Mutations in a nanobody against the 10 kDa chaperonin

The target is the 10 kDa chaperonin from Actinomycetes, possibly a single domain of it: MARSEITAQPTSARDGLELSFESANADGNSVANTGQQVTVVRSSASSDRLVTQVTGGVVRGLALNDPDVTVPAGSTVVLGPWPTIYNQDDGTVHLDYDDETSLEVAVIEVG

The starting nanobody, numbered sequentially along the chain, is: EVQLVESGGGLVQPGGSLRLSCAASGRTLSDGMVGWFRQAPGQEREFVALIIIIFNAIDYSDSAKGRFTISRDNAKNTVYLQMNSLKPEDTGVYFCAATDDLYGGYDYWGQGTQVTVSS

Predicted structure:
Amino acid sequence: MARSEITAQPTSARDGLELSFESANADGNSVANTGQQVTVVRSSASSDRLVTQVTGGVVRGLALNDPDVTVPAGSTVVLGPWPTIYNQDDGTVHLDYDDETSLEVAVIEVG
Amino acid sequence: EVQLVESGGGLVQPGGSLRLSCAASGRTLSDGMVGWFRQAPGQEREFVALIIIIFNAIDYSDSAKGRFTISRDNAKNTVYLQMNSLKPEDTGVYFCAATDDLYGGYDYWGQGTQVTVSS
Repeated sequence: MARSEITAQPTSARDGLELSFESANADGNSVANTGQQVTVVRSSASSDRLVTQVTGGVVRGLALNDPDVTVPAGSTVVLGPWPTIYNQDDGTVHLDYDDETSLEVAVIEVG
Repeated sequence: EVQLVESGGGLVQPGGSLRLSCAASGRTLSDGMVGWFRQAPGQEREFVALIIIIFNAIDYSDSAKGRFTISRDNAKNTVYLQMNSLKPEDTGVYFCAATDDLYGGYDYWGQGTQVTVSS
């Protein structure tokens, strides 16, 4: 099964954005990354989960990854924004999970 | 340090409404997150709603969608939870919680306000 792409939702300063979540995919997720997006991970799990933002490549000898973020049990965290220099070859950033169960993901376009 | 004080709880009949307030003092949480949670006796604390302040992004539990509305008043450093169409199962102590570290759990908790829905 392939990665599932998540489409970013635009913010509105006037009305706010009620987030629309989708289940984390067992084979990970991808987000077409403009550099002005953040990812919200909501957990209904009873234990902590680990989310890895997988970046591409090395620039001038520096590691370019933000490897792991813990999502505390029953909590919500926000990842990014990610500079576009870190995109995979196809223009996306990848999200991997140690355990995708009980995780839900939404992406906000913040720019 | 941030201190949170909830208010607005009370006794209400099924179908009624209450508006809860979470007033923050100490420092303004301009780029953090504020959430509402509730706990009935003998139950685990349950997520109700949150707002990610810097992005004006809002999330509700399934039980809150369509009935509850979270909002904020930056001038008063206060977050509100408007609760409509209340049901007996909404009974519990309502807590607000806040963090300015979006990668972690909630750092600050209020002491709670009691909401009782019964006829």

All structures and binding effects here are model predictions, and none has been measured experimentally.

The first variant carries G104F in the binder's CDR3, and predicted binding is stronger. The glycine only grazes target P72, and the phenylalanine adds little more than a brush with V77. Elsewhere, binder F47 settles against target R42 and binder Y106 gains packing and a backbone hydrogen bond with target S75, while binder Y103 leaves target V78. The benefit may therefore be indirect, through a change in how the loop sits. This variant becomes the parent sequence.

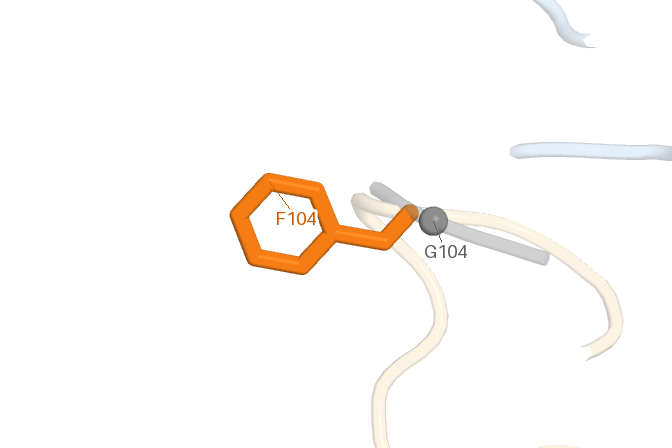
G104F, with no target residue near enough to draw; in close-ups the old side chain is gray, the new one orange and target residues blue. Each close-up shows one of several predicted models, with close polar atoms joined by dashes; the discussion ignores those that don't recur across predictions.

Combining F55V and D59A in CDR2 with G105S in CDR3 is predicted to be severely damaging. In the parent sequence, F55 lies against the target's hydrophobic V38, I108 and V110, D59 packs with target F21 and forms a salt bridge with R42, and G105 skims target S75 to V77. Valine has less reach and alanine has no charge, but the model cannot place this variant reliably, so neither explanation can be checked.

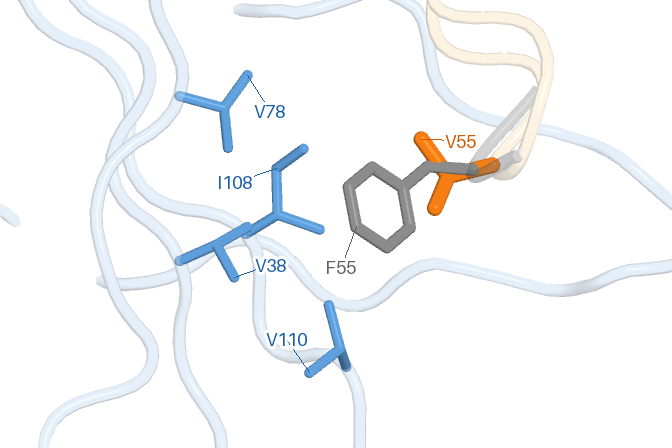
F55V, overlaid on the earlier pose, with target V38, V78, I108 and V110.

With Y103F and G105A, both in CDR3, the nanobody is far less likely to bind, by the model, and no dependable complex emerges. Y103 normally rests on target V69. Chemically these are small changes, a hydroxyl removed and a methyl added. There may be little room for a side chain at 105, although the pair cannot be separated.

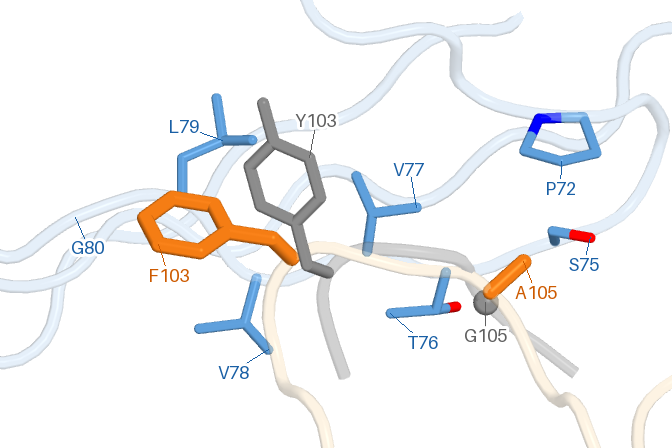
Y103F and G105A beside target P72 and S75 to G80.

N56L and A57P in CDR2, together with Y106W in CDR3, are predicted to be strongly deleterious, leaving the binding mode unresolved. Binder N56 pairs its backbone with target L17 and packs against G16, A57 sits on target L19, and Y106 holds target S75. Proline could distort this strand-like stretch of CDR2, though the other two mutations may contribute as well.

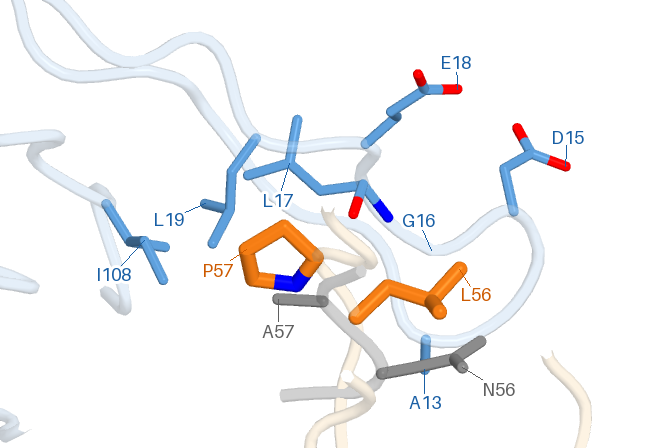
N56L and A57P, overlaid on the earlier pose, near target A13, D15 to L19 and I108.

Y106L alone gives weaker predicted binding. The tyrosine's packing and backbone hydrogen bond with target S75 give way to glancing contact with S75 and T76. The flat ring probably helps seat this end of CDR3 in a way that leucine cannot.

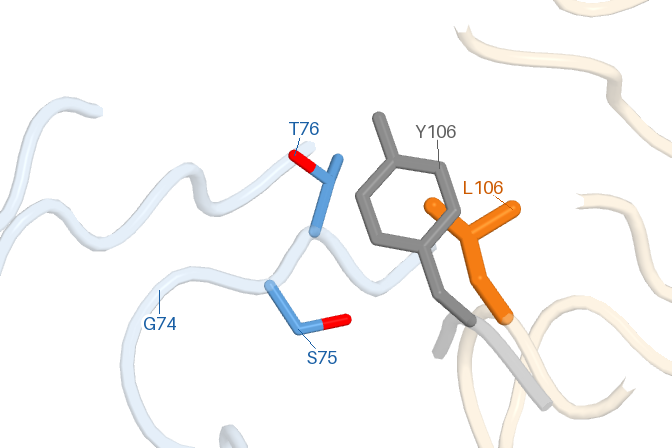
Y106L beside target G74, S75 and T76.

The CDR3 variant L102I is inferior by the score. Isoleucine keeps both the backbone pairing and the packing with target V78, while binder Y103 trades target V69 for packing on V78 and a hydrogen bond to the G80 backbone. These contacts do not explain the decline, though branching close to the backbone may suit this position poorly.

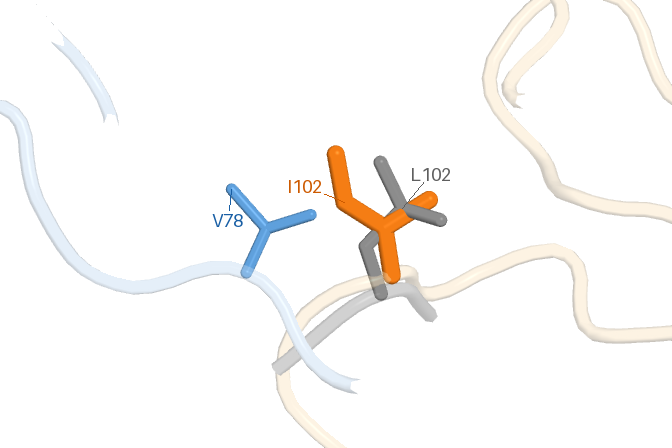
L102I against target V78.

F55Y and I58T, both in CDR2, are together predicted to be advantageous. Tyrosine covers the same target V38, I108 and V110 as phenylalanine, without its backbone hydrogen bond to T11. Threonine preserves the backbone pairing with target L17 and L19 but gives up packing on E18, and binder F47 comes away from target R42. The contacts show no obvious gain. More polar side chains may suit these partly exposed edges, but neither mutation can be credited alone. Both enter the parent sequence.

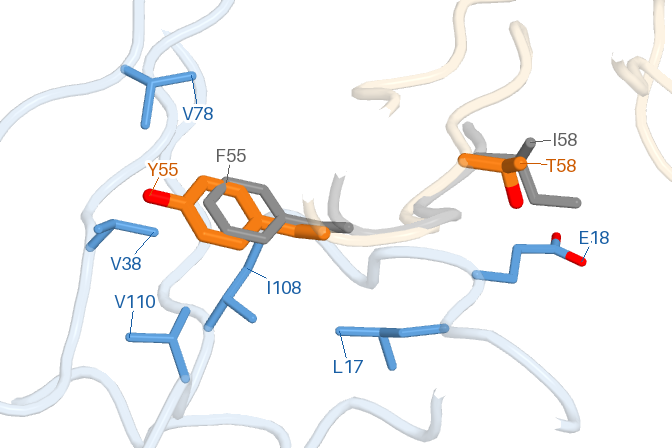
F55Y and I58T with target L17, E18, V38, V78, I108 and V110.

For the CDR3 combination Y103G, G105F and Y106F, predicted binding is much weaker and the pose is uncertain. Y103 now packs against target V69 and L79, while G105 and Y106 lie lightly along the target around S75 and T76. The variant removes one ring and inserts another where there was only glycine, which plausibly reshapes the loop.

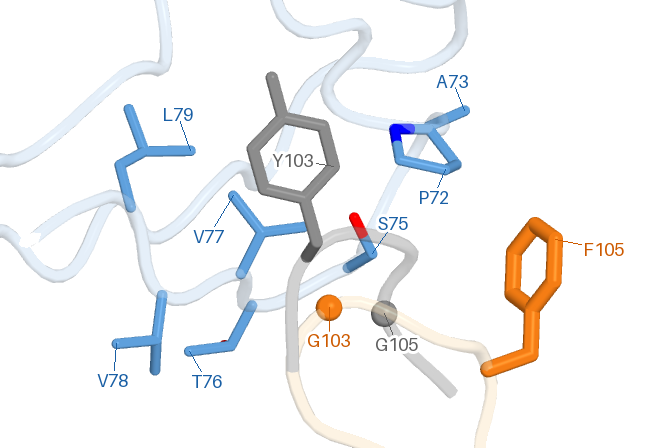
Y103G and G105F near target P72, A73 and S75 to L79.

Pairing L102V with Y103I is predicted to be very damaging. Valine still packs against target V78 but loses the backbone hydrogen bond to it, and isoleucine makes only faint contact with target V69, V77 and V78 in place of the tyrosine's packing on V69 and L79. Two adjacent beta-branched residues may pull CDR3 away from the target strand, which would fit the result for L102I.

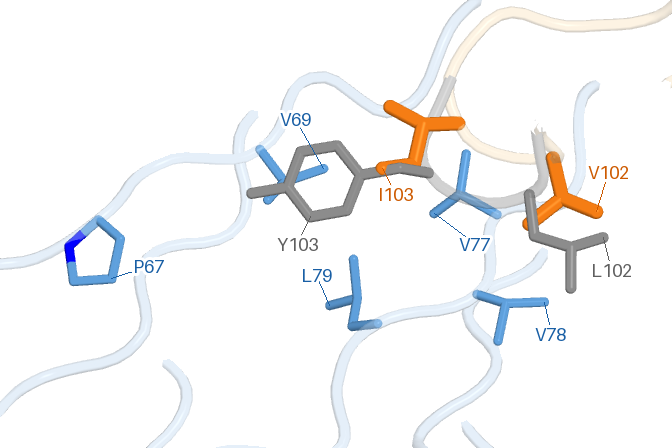
L102V and Y103I with target P67, V69 and V77 to L79.

The variant with Y55N, L102F and G105P is far inferior by the score, and its position on the target is unclear. Asparagine is a poor match for the target's V38, I108 and V110, phenylalanine adds bulk at target V78, and proline restricts the CDR3 backbone. Any of these could be responsible.

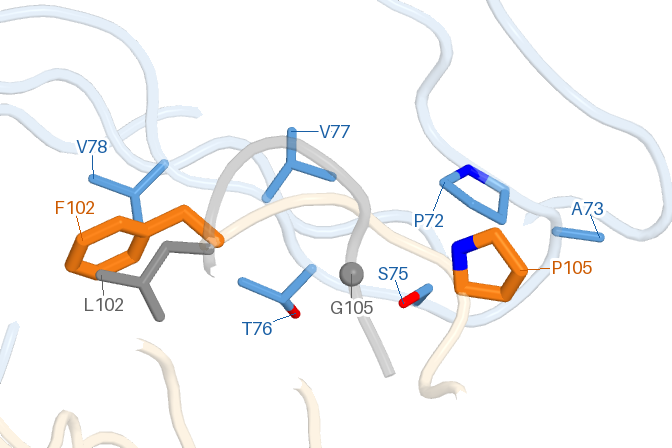
L102F and G105P, overlaid on the earlier pose, near target P72, A73 and S75 to V78.

G105R by itself makes the nanobody less likely to bind, by the model. Glycine lies close along target S75 to V77, whereas arginine finds no lasting partner. Binder L102 loses its backbone bond to target V78, and binder Y103 leaves target V69. New contacts from binder I52, R72 and F104, to target V78, A13 and V77 respectively, apparently do not compensate. Glycine probably lets the loop lie in register with the target strand.

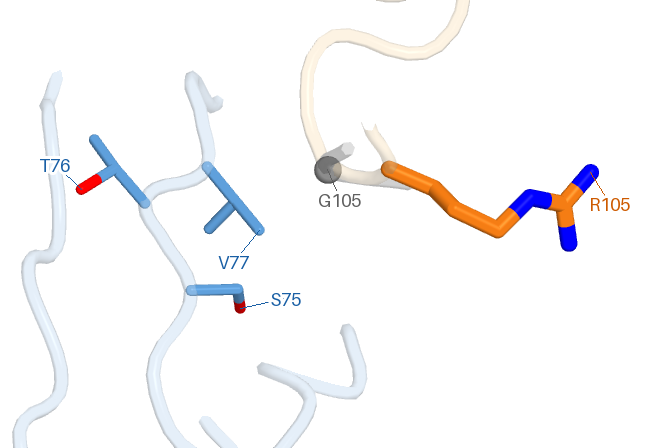
G105R beside target S75, T76 and V77.

Introducing Y55A, A57I and Y103R is predicted to be highly deleterious, and yields no trustworthy pose. Alanine cannot span the target patch of V38, I108 and V110, isoleucine may crowd target L19, and arginine replaces the ring that rests on target V69 and L79. How the damage divides among them is unknown.

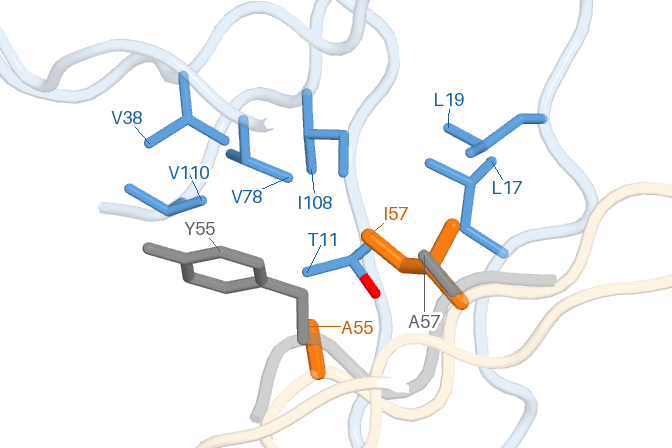
Y55A and A57I, overlaid on the earlier pose, with target L17, L19, V38, I108 and V110.

With A57W, D59Y and L102I, predicted binding is far weaker, again without a settled complex. Tryptophan needs much more room than alanine occupies against target L19, and tyrosine cannot keep the salt bridge to target R42. L102I was already unfavorable alone, but less so, suggesting that the CDR2 mutations add to the cost.

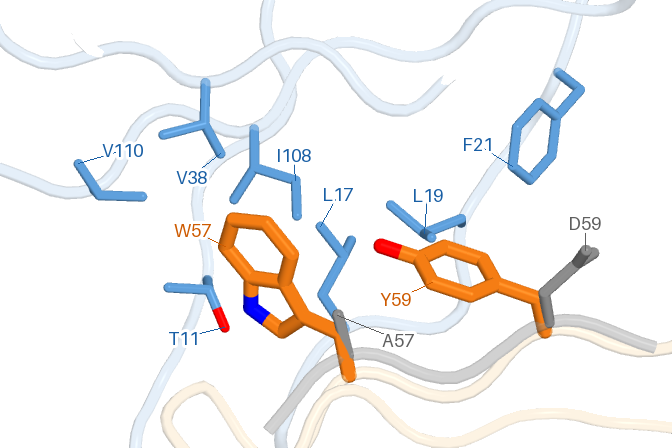
A57W and D59Y, overlaid on the earlier pose, near target L17, L19, F21 and V38.

The neighboring mutations Y55L and N56G leave the nanobody much less likely to bind, by the model, which finds no convincing placement. Leucine is hydrophobic but offers less surface than the ring to target V38, I108 and V110. Glycine removes the side chain that hydrogen-bonds to the target's A13 backbone, and may loosen the pairing with L17.

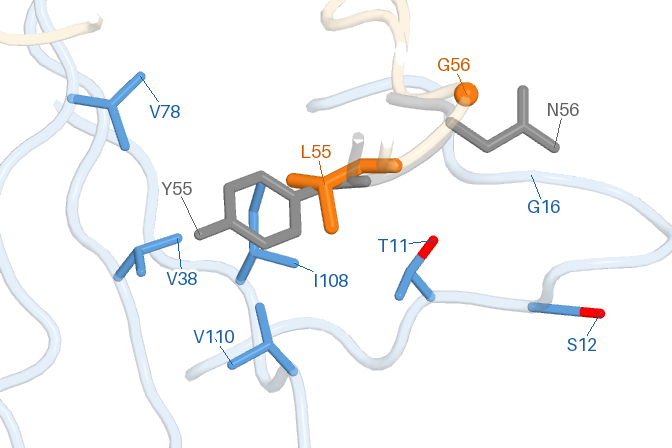
Y55L and N56G, overlaid on the earlier pose, near target S12, G16, V38, I108 and V110.

Y55F, D59P and L102A together are predicted to be severely damaging, with no reliable structure to inspect. Phenylalanine at 55 packed well in earlier designs, so suspicion falls on the other two. Proline removes the charge facing target R42, and alanine offers little to pack against target V78.

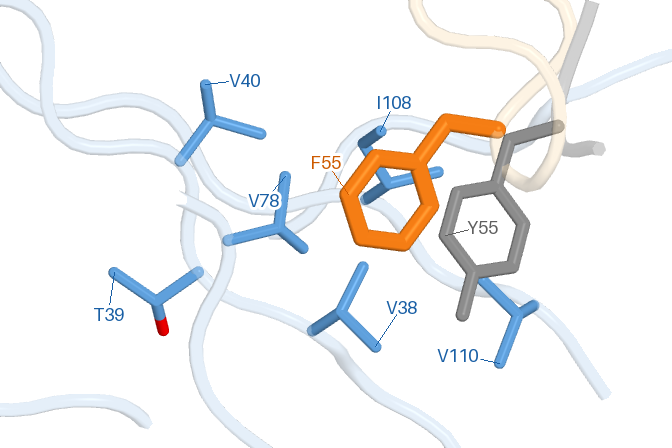
Y55F, overlaid on the earlier pose, with target V38 to V40, V78, I108 and V110.

D31N in CDR1, combined with Y103R and F104L in CDR3, is predicted to be beneficial. Neither residue at 31 makes steady contact with the target. Arginine exchanges the tyrosine's packing on target V69 and L79 for light contact with V69, T70, V77 and V78, and leucine grazes target P72 and V77 just as phenylalanine did. The contacts do not account for the gain. The target is acidic overall, so a more positive binder may help, but no mutation is isolated. Y103R is evidently acceptable here, which points to Y55A or A57I in the earlier variant that contained it. All three mutations are kept.

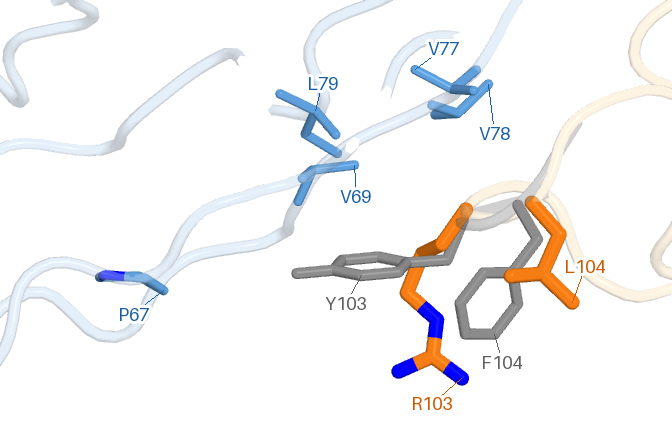
Y103R and F104L with target P67, V69 and V77 to L79.

This is the best design of the run. It differs from the start by D31N, F55Y, I58T, Y103R and G104L, and has a confidently modelled interface and much stronger predicted binding. Its sequence is: EVQLVESGGGLVQPGGSLRLSCAASGRTLSNGMVGWFRQAPGQEREFVALIIIIYNATDYSDSAKGRFTISRDNAKNTVYLQMNSLKPEDTGVYFCAATDDLRLGYDYWGQGTQVTVSS

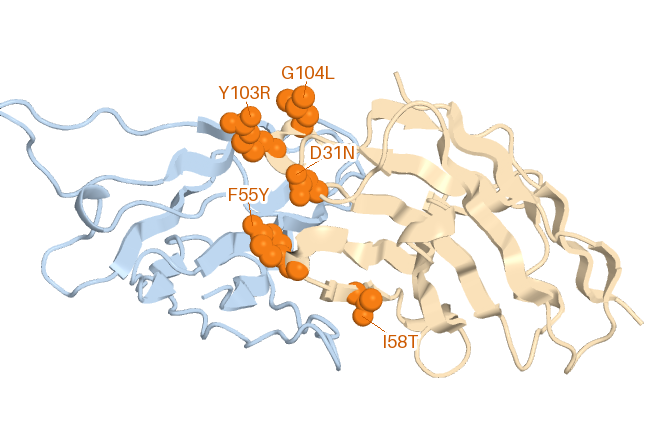
The final complex, with the target pale blue, the binder pale orange and side chains that differ from the start as orange spheres.

The predictions favor a binder that pairs its backbone with two stretches of this target, using N56 and T58 against target L17 and L19, and L102 against target V78. In CDR2 they favor an aromatic ring at 55 over target V38, I108 and V110, asparagine at 56 bonding to the target backbone at S12 and A13, a small residue at 57 against target L19, and aspartate at 59 facing target R42. These preferences come from the contacts and from combined mutations, so each is tentative. Binder M33 and L50 on target T76, I52 on V40, and Y60 on E18 add packing but were never varied.

In CDR3, single mutations support leucine at 102, glycine at 105 and tyrosine at 106. Position 104 does better with a large hydrophobic residue than with glycine, and 103 can accept arginine, at least alongside N31 and L104. The predictions argue against beta-branching at 102, a side chain at 105 and, less certainly, shrinking 55, enlarging 57, removing the charge at 59 or putting proline into either paired stretch.